# Shaping a nanobody against a bacterial thioredoxin

How can one nanobody satisfy a surface that mixes exposed backbone, charged groups and greasy side chains? This site on thioredoxin from Alphaproteobacteria, built mostly of strands and loops, poses that problem: polar groups need partners when water is displaced, while hydrocarbon needs a close fit.

Target sequence: MNDAPDTPDSQATMKMAELRANGLRLAIDCPHCNRFRYISDRRFPDDVTLTRLAKKLTCARCQNPEVHVLAISKDEKTGFWPAERS

Starting nanobody: QVQLVESGGGLVQAGGSLRLSCAASGFTSSIYRAHWYRQAPGKEREWVAAIFWESGGTHYADSVKGRFTISRDNAKNTVYLQMNSLKPEDTAVYYCNVLAVNRLGVMKSYWGQGTQVTVSS

Predicted complex (target, then binder):
Amino acid sequence: MNDAPDTPDSQATMKMAELRANGLRLAIDCPHCNRFRYISDRRFPDDVTLTRLAKKLTCARCQNPEVHVLAISKDEKTGFWPAERS
Amino acid sequence: QVQLVESGGGLVQAGGSLRLSCAASGFTSSIYRAHWYRQAPGKEREWVAAIFWESGGTHYADSVKGRFTISRDNAKNTVYLQMNSLKPEDTAVYYCNVLAVNRLGVMKSYWGQGTQVTVSS
Repeated sequence: MNDAPDTPDSQATMKMAELRANGLRLAIDCPHCNRFRYISDRRFPDDVTLTRLAKKLTCARCQNPEVHVLAISKDEKTGFWPAERS
Repeated sequence: QVQLVESGGGLVQAGGSLRLSCAASGFTSSIYRAHWYRQAPGKEREWVAAIFWESGGTHYADSVKGRFTISRDNAKNTVYLQMNSLKPEDTAVYYCNVLAVNRLGVMKSYWGQGTQVTVSS
């Protein structure tokens, strides 16, 4: 059963190689506590998908295992990355 | 082209209520989550509320908990903020913010132009 309905389908199969090639940032978003943080993609192999990472990672604050792993683009209008939330 | 249009702002007496709307159009992608932010004159923009689009799960800043309710209508791609028990401290421009996935599979952040809320004592 898939219990991560808030992860967009179009990003579910994106690999680290694609994220890097497009200058995107890797982030974790916790639906339980609303923590949103960028994380380094550096240690993950090229063939690892966002879905696979979401199954391995947990929220550092509340330990929720049902985190969303996202590929984030900066806002073209403002030039800023979406803000983290702690 | 994506457009976010806020409405529902205005002048209201302390203790009163307002309902803000943010209509999203032009998306070829799915909304992932939405937020309300506000900015009072001379202050930094502050986060107010968030909703996760699919689950409907909500989160609030401590300063508005119990008084404000964020909601959404999936069919209309619209997010709402019901503001009750308004205080002069709630006076600000309120901004809608949406995270969505575009046609290229990229998660992007979009902002509306804001709607003024003024709470008089």

Residues are numbered sequentially along each chain, without an antibody numbering scheme. Every structure and outcome here comes from a computer's assessment of a modelled interface, not from measurement. All replacements are in the binder, and each mutant is built on and compared with the incumbent, the best design so far.

## The binding loops and their edges

What do G57N, L104N and V106I do together? Predicted affinity decreases. In the starting design, binder Gly57 and Leu104 have no steady contacts, while Val106 rests against target Leu24 and Ser73. The mutant cannot be placed reliably, and no single replacement can be blamed.

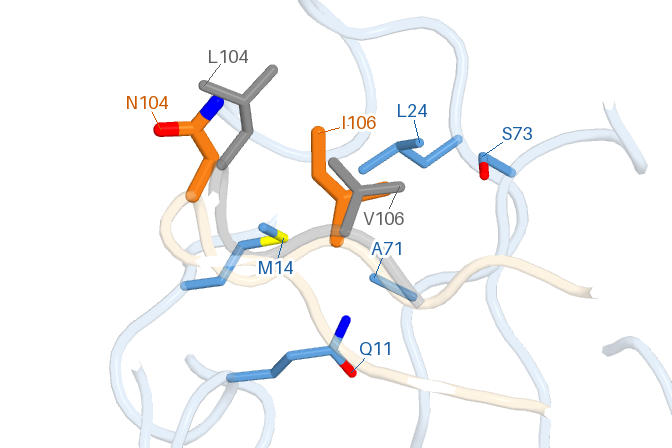
V106I and L104N near target Met14, Leu24 and Ser73, with old side chains gray, new ones orange and target residues blue. Dashes in these pictures mark polar contacts in a single prediction; the discussion ignores those that don't recur across predictions.

And G57N alone? This mutant ranks worse. The new CDR2 asparagine only grazes target Pro31, and contacts gained in CDR3 do not explain the decline. Glycine's backbone freedom may matter here.

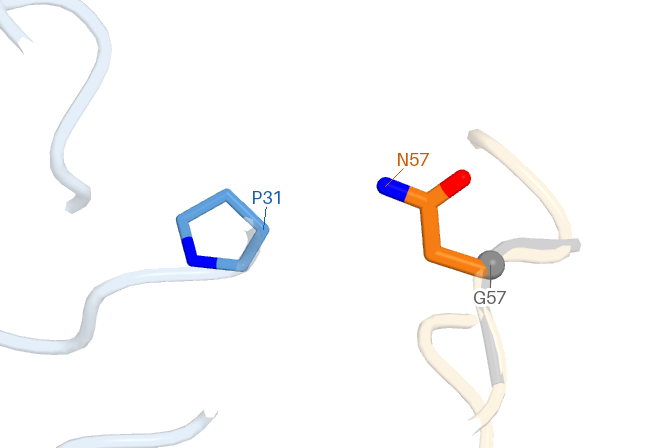
G57N beside target Pro31.

How does the combination R33P, F52Y and G105S fare? Predicted affinity falls sharply, and no dependable pose emerges. Binder Arg33 normally forms a salt bridge with target Asp29 and a hydrogen bond to Asn34, and proline can supply neither. That is a plausible cause, but binder Phe52, against target Asp29, Pro31 and His68, and the lightly engaged Gly105 change too.

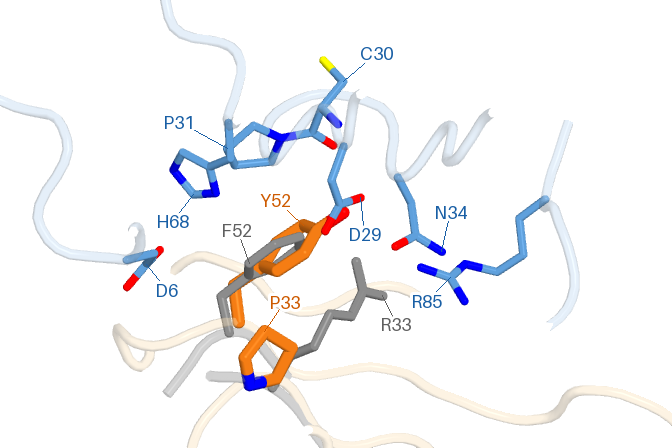
F52Y and R33P overlaid on the incumbent's pose, near target Asp29, Pro31, Asn34 and His68.

What about G105D by itself? It is predicted to be strongly deleterious. Binder Gly105 skims target Ser10, Gln11 and Met14, and with aspartate the complex has no trustworthy arrangement. In this version of CDR3, the added charge or stiffer backbone may be hard to accommodate.

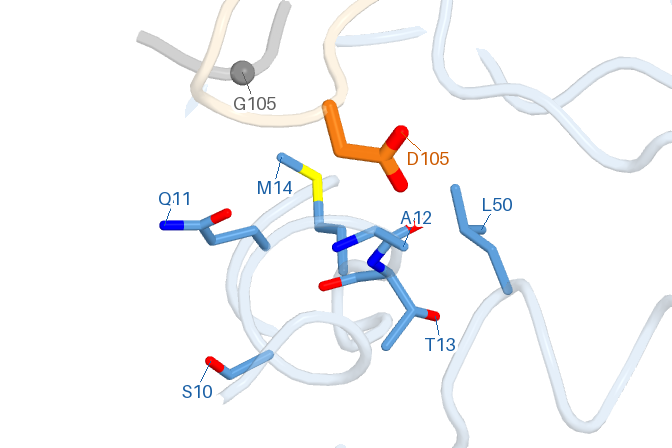
G105D near target Ser10, Gln11 and Met14.

What follows from R33M, V101L and M107F? The mutant ranks far worse, with its placement uncertain. Methionine removes the charge at binder position 33. Binder Val101 and Met107, both against target Pro8 and Gln11, also grow bulkier, so lost pairing and crowding are both possible causes.

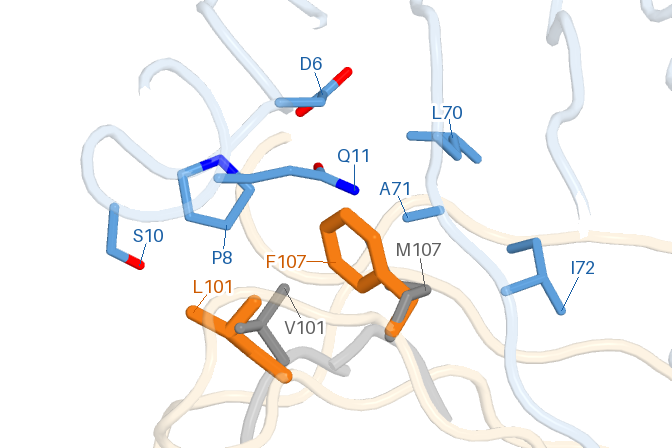
M107F and V101L near target Pro8, Gln11 and Ile72.

How do S29G, G105D and V106I behave as a set? Predicted affinity rises, and this mutant becomes the incumbent. Binder Asp105 lies against target Ser10 and hydrogen-bonds to Gln11 through backbone. Binder Ile106 keeps target Leu24 but leaves Ser73, and binder position 29 has no steady contact before or after. Since G105D alone ranks far worse, its effect appears to depend on one or both companions.

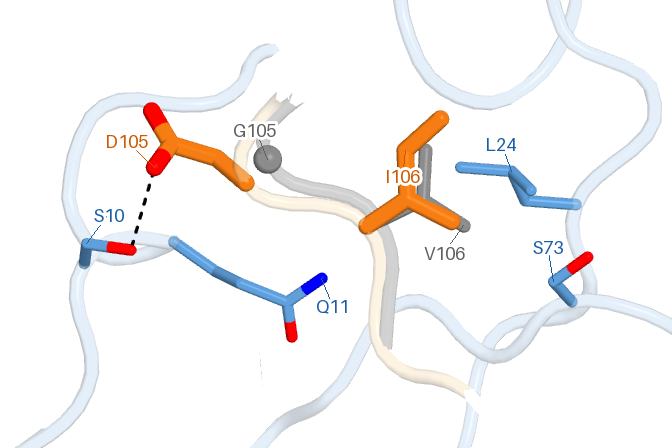
V106I and G105D with target Ser10, Gln11, Leu24 and Ser73.

## Around the target's Asp29 and Pro31

What happens with Y32R, R33H and H59Y? They are predicted to diminish binding greatly, leaving no credible pose. Three polar contact points change at once: binder Tyr32 hydrogen-bonds to target Asp29 and His68, binder Arg33 pairs with that same aspartate, and binder His59 bonds to the backbone of target Pro31. Their shares of the loss cannot be separated.

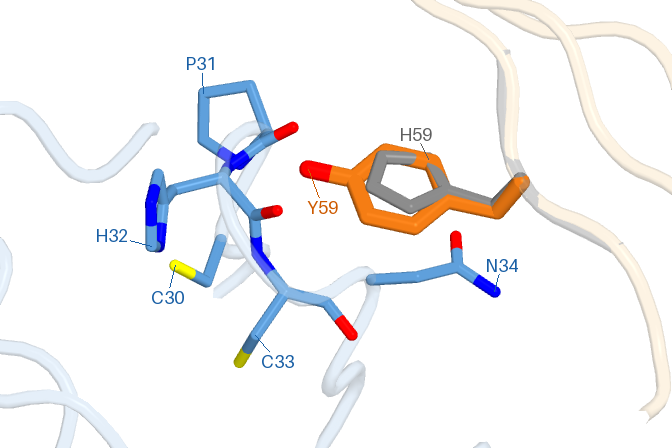
H59Y overlaid on the incumbent's pose, beside target Pro31, His32, Cys33 and Asn34.

What does H59E do alone? Predicted affinity decreases steeply, and the binder's position becomes unresolved. Besides its hydrogen bond, the histidine fits against target His32, Cys33 and Asn34. Glutamate lacks the ring and cannot normally donate to a backbone carbonyl, which may account for the result.

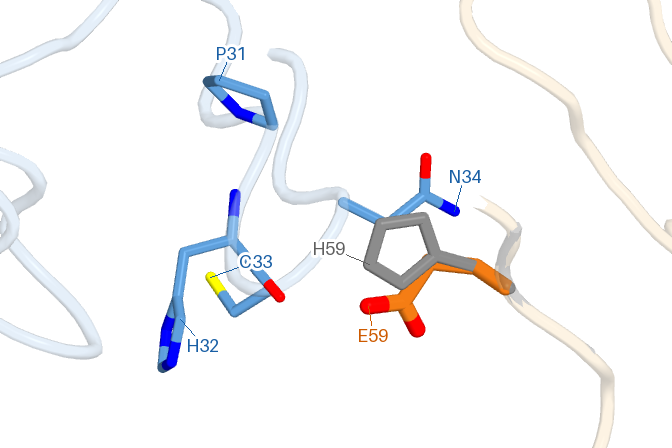
H59E overlaid on the incumbent's pose, next to target Pro31 through Asn34.

## CDR3 and the base of CDR2

Where do A100L, D105G and I106V lead? The mutant ranks worse, and its pose shifts. Binder Leu100, like the alanine, finds no steady partner. Binder Gly105 trades the contacts with target Ser10 and Gln11 for a backbone bond to Ala71, while binder Val106 touches target Met14 as well as Leu24. These exchanges do not single out a cause.

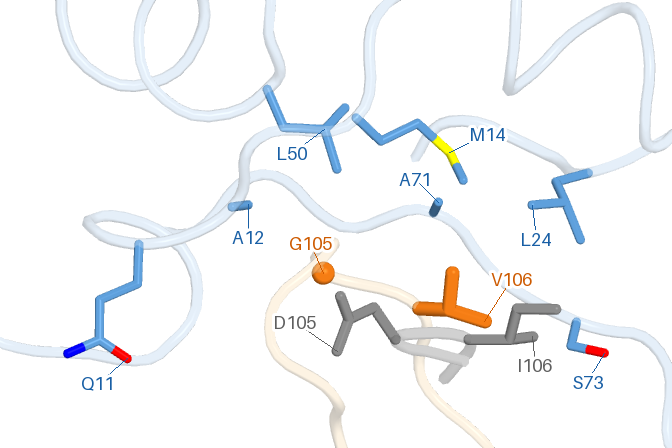
I106V and D105G near target Gln11, Met14, Leu24 and Ala71.

What is the effect of A50G? Predicted affinity increases greatly, and the replacement is carried forward. Binder Ala50 just brushes target Asn34, and glycine makes no steady contact. However, the binder's framework Trp47 now settles against that asparagine, and its Trp111 hydrogen-bonds to target Asp75. Removing a methyl group may let the surrounding surfaces seat better.

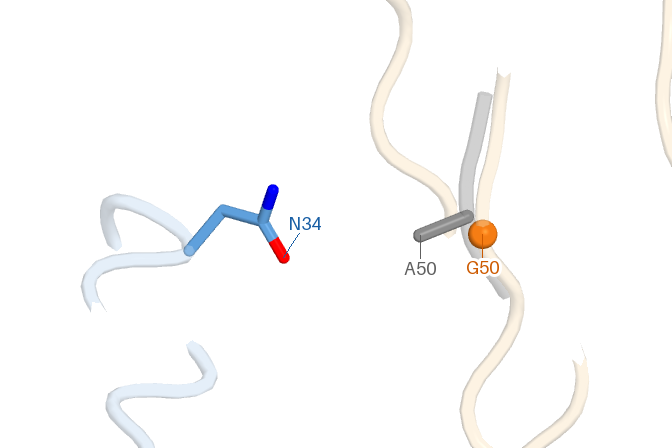
A50G near target Asn34.

How does H59Q compare? It ranks far worse. Glutamine still touches target Asn34 but loses the Cys33 contact and the bond to Pro31's backbone. Because glutamine is neutral and can donate hydrogen bonds, histidine's particular geometry seems to matter, beyond any question of charge.

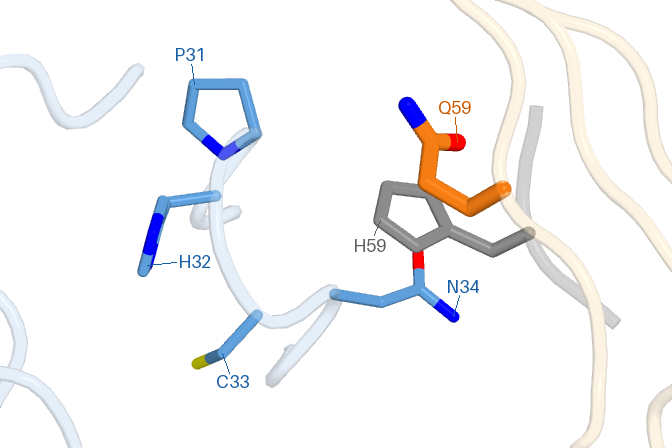
H59Q beside target Pro31, Cys33 and Asn34.

What do L99M, V101I and K108N bring? Predicted affinity falls. Binder Met99 gains only a glancing contact with target Ile72, and binder Ile101 exchanges target Ser10 for Pro8 while keeping Gln11. Binder Asn108 swaps a salt bridge with target Glu76 for a hydrogen bond to Ser73, a possible cost that this mutant does not isolate.

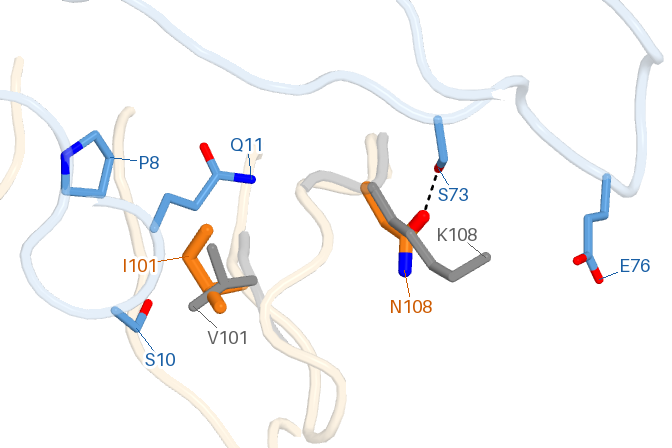
V101I and K108N with target Pro8, Gln11, Ser73 and Glu76.

And L99W? It is predicted to boost binding, and it joins the incumbent. Where leucine has no steady contact, tryptophan reaches target Phe36, Ile72 and Pro82, a nonpolar patch that likely suits its broad ring. Binder Met107 also gains target Leu70, while binder Asp105 moves from target Ser10 to Thr13 and bonds to the backbone of Met14.

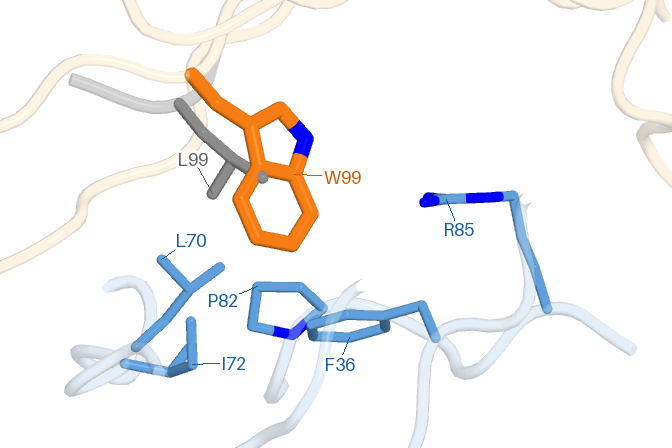
L99W among target Phe36, Ile72 and Pro82.

What comes of L104I, I106T and S109R? The set is predicted to be highly deleterious, with no reliable docking. Binder Leu104 only skims target Met14, whereas binder Ile106 and Ser109 sit against target Leu24 and Pro82. Adding polarity or a long charged chain beside these nonpolar partners could be responsible.

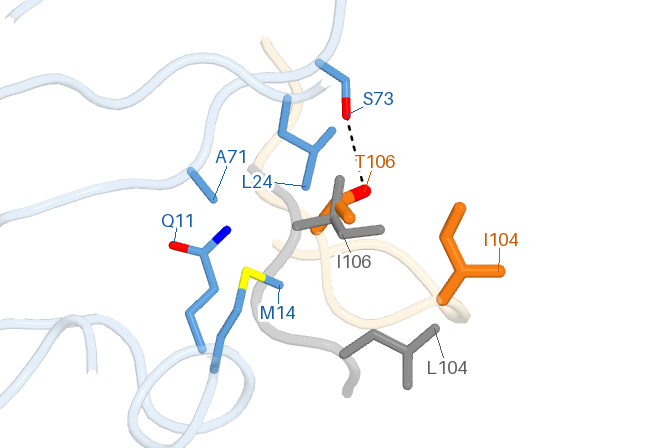
I106T and L104I near target Met14, Leu24 and Ser73.

## The CDR1 contacts

What does Y32W change? Predicted affinity falls a long way, and the pose shifts. Tryptophan keeps a hydrogen bond to target Asp29 but leaves His68 and Leu70 for Phe36 and Pro82. Binder Arg33 and Trp47 both lose target Asn34. Tyrosine's smaller ring and its hydroxyl, able to donate and accept, appear better matched to this spot.

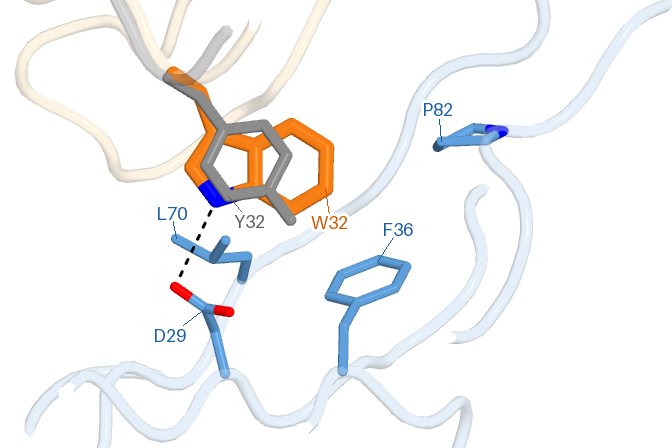
Y32W with the incumbent overlaid on the new pose, near target Asp29, Phe36, Leu70 and Pro82.

How does R33V fare? The mutant ranks far worse and adopts a different pose. Short, uncharged valine makes no steady contact. The links to target Asp29 and Asn34 thus seem to outweigh any repulsion from the nearby target Arg85, consistent with the losses in every other mutant that replaces binder Arg33.

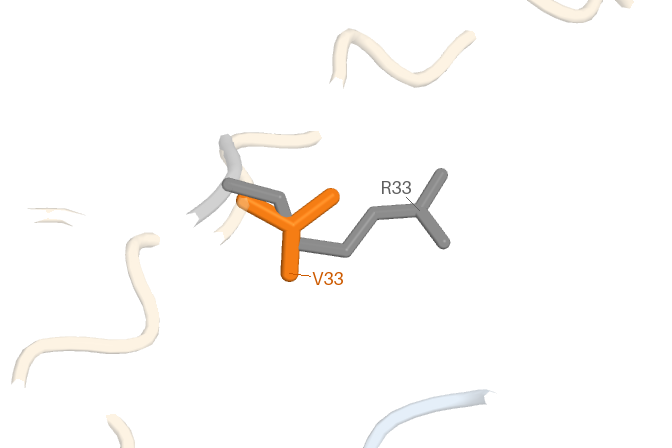
R33V with the incumbent overlaid on the new pose, and no target residue near enough to draw.

## CDR3 along the target's strand and N-terminal loop

What results from W99L, I106V and M107L? Predicted affinity decreases markedly as the pose shifts. Binder Leu107 keeps the backbone bonds to target Ala71 and Ser73, and binder Val106 keeps target Leu24. Binder Leu99, however, loses target Phe36 and scarcely reaches Ile72 and Pro82. Given the effect of L99W alone, the missing ring probably contributes.

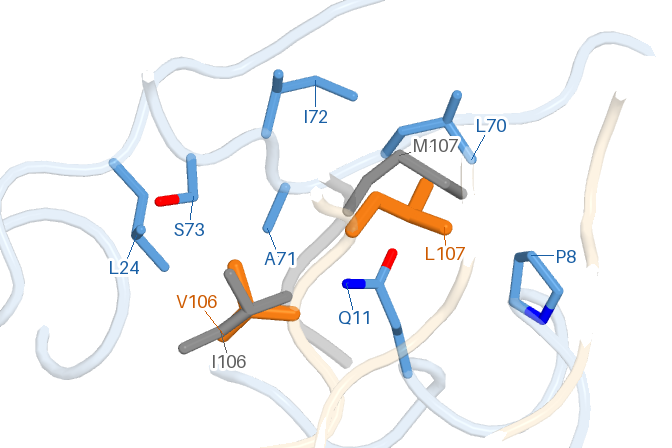
M107L and I106V near target Leu24, Leu70, Ala71, Ile72 and Ser73.

What about D105G alone? It is predicted to diminish binding. Glycine makes a backbone bond to target Gln11 but gives up the contact with Thr13 and the bond to Met14's backbone. Aspartate therefore appears useful in this loop, although it is unfavorable in the starting one.

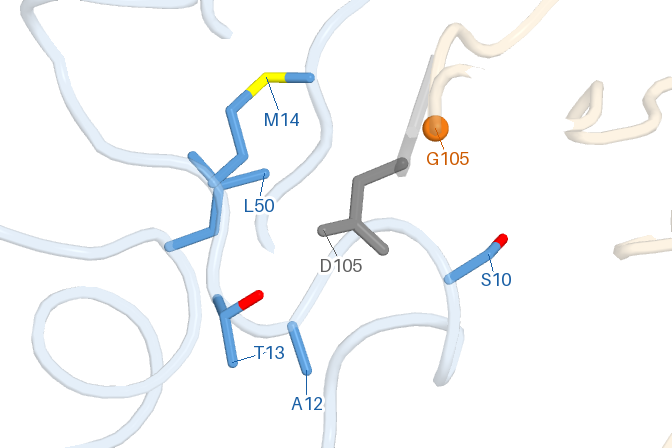
D105G near target Ser10, Thr13 and Met14.

## What this target asks of a binder

The best design carries S29G, A50G, L99W, G105D and V106I. It ranks far better than the start, and its interface is predicted with confidence.

Final nanobody: QVQLVESGGGLVQAGGSLRLSCAASGFTGSIYRAHWYRQAPGKEREWVAGIFWESGGTHYADSVKGRFTISRDNAKNTVYLQMNSLKPEDTAVYYCNVWAVNRLDIMKSYWGQGTQVTVSS

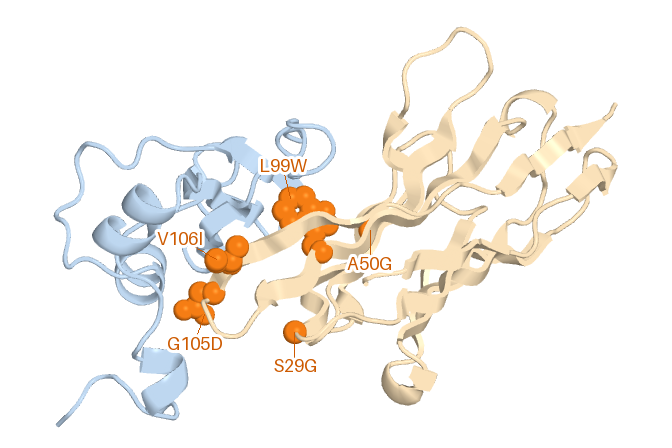
The final complex, with the target pale blue, the binder pale orange and side chains that differ from the start as orange spheres.

The predictions favor three closely fitted polar residues in the binder: Tyr32 for target Asp29 and His68, a long, positive Arg33 for target Asp29 and Asn34, and His59 for the backbone of target Pro31. They also favor a large aromatic at binder position 99, covering target Phe36, Ile72 and Pro82, and glycine at position 50, which may let binder Trp47 meet target Asn34.

Binder Phe52, Ile106 and Met107 supply further packing, with the backbone of Met107 pairing to target Ala71 and Ser73, though no mutant tests these positions singly. Binder Asp105 is favored only in context, here alongside Gly29 and Ile106. The predictions argue against enlarging Tyr32, removing the charge and reach of Arg33, exchanging His59 for a flexible polar chain, or putting asparagine at binder position 57.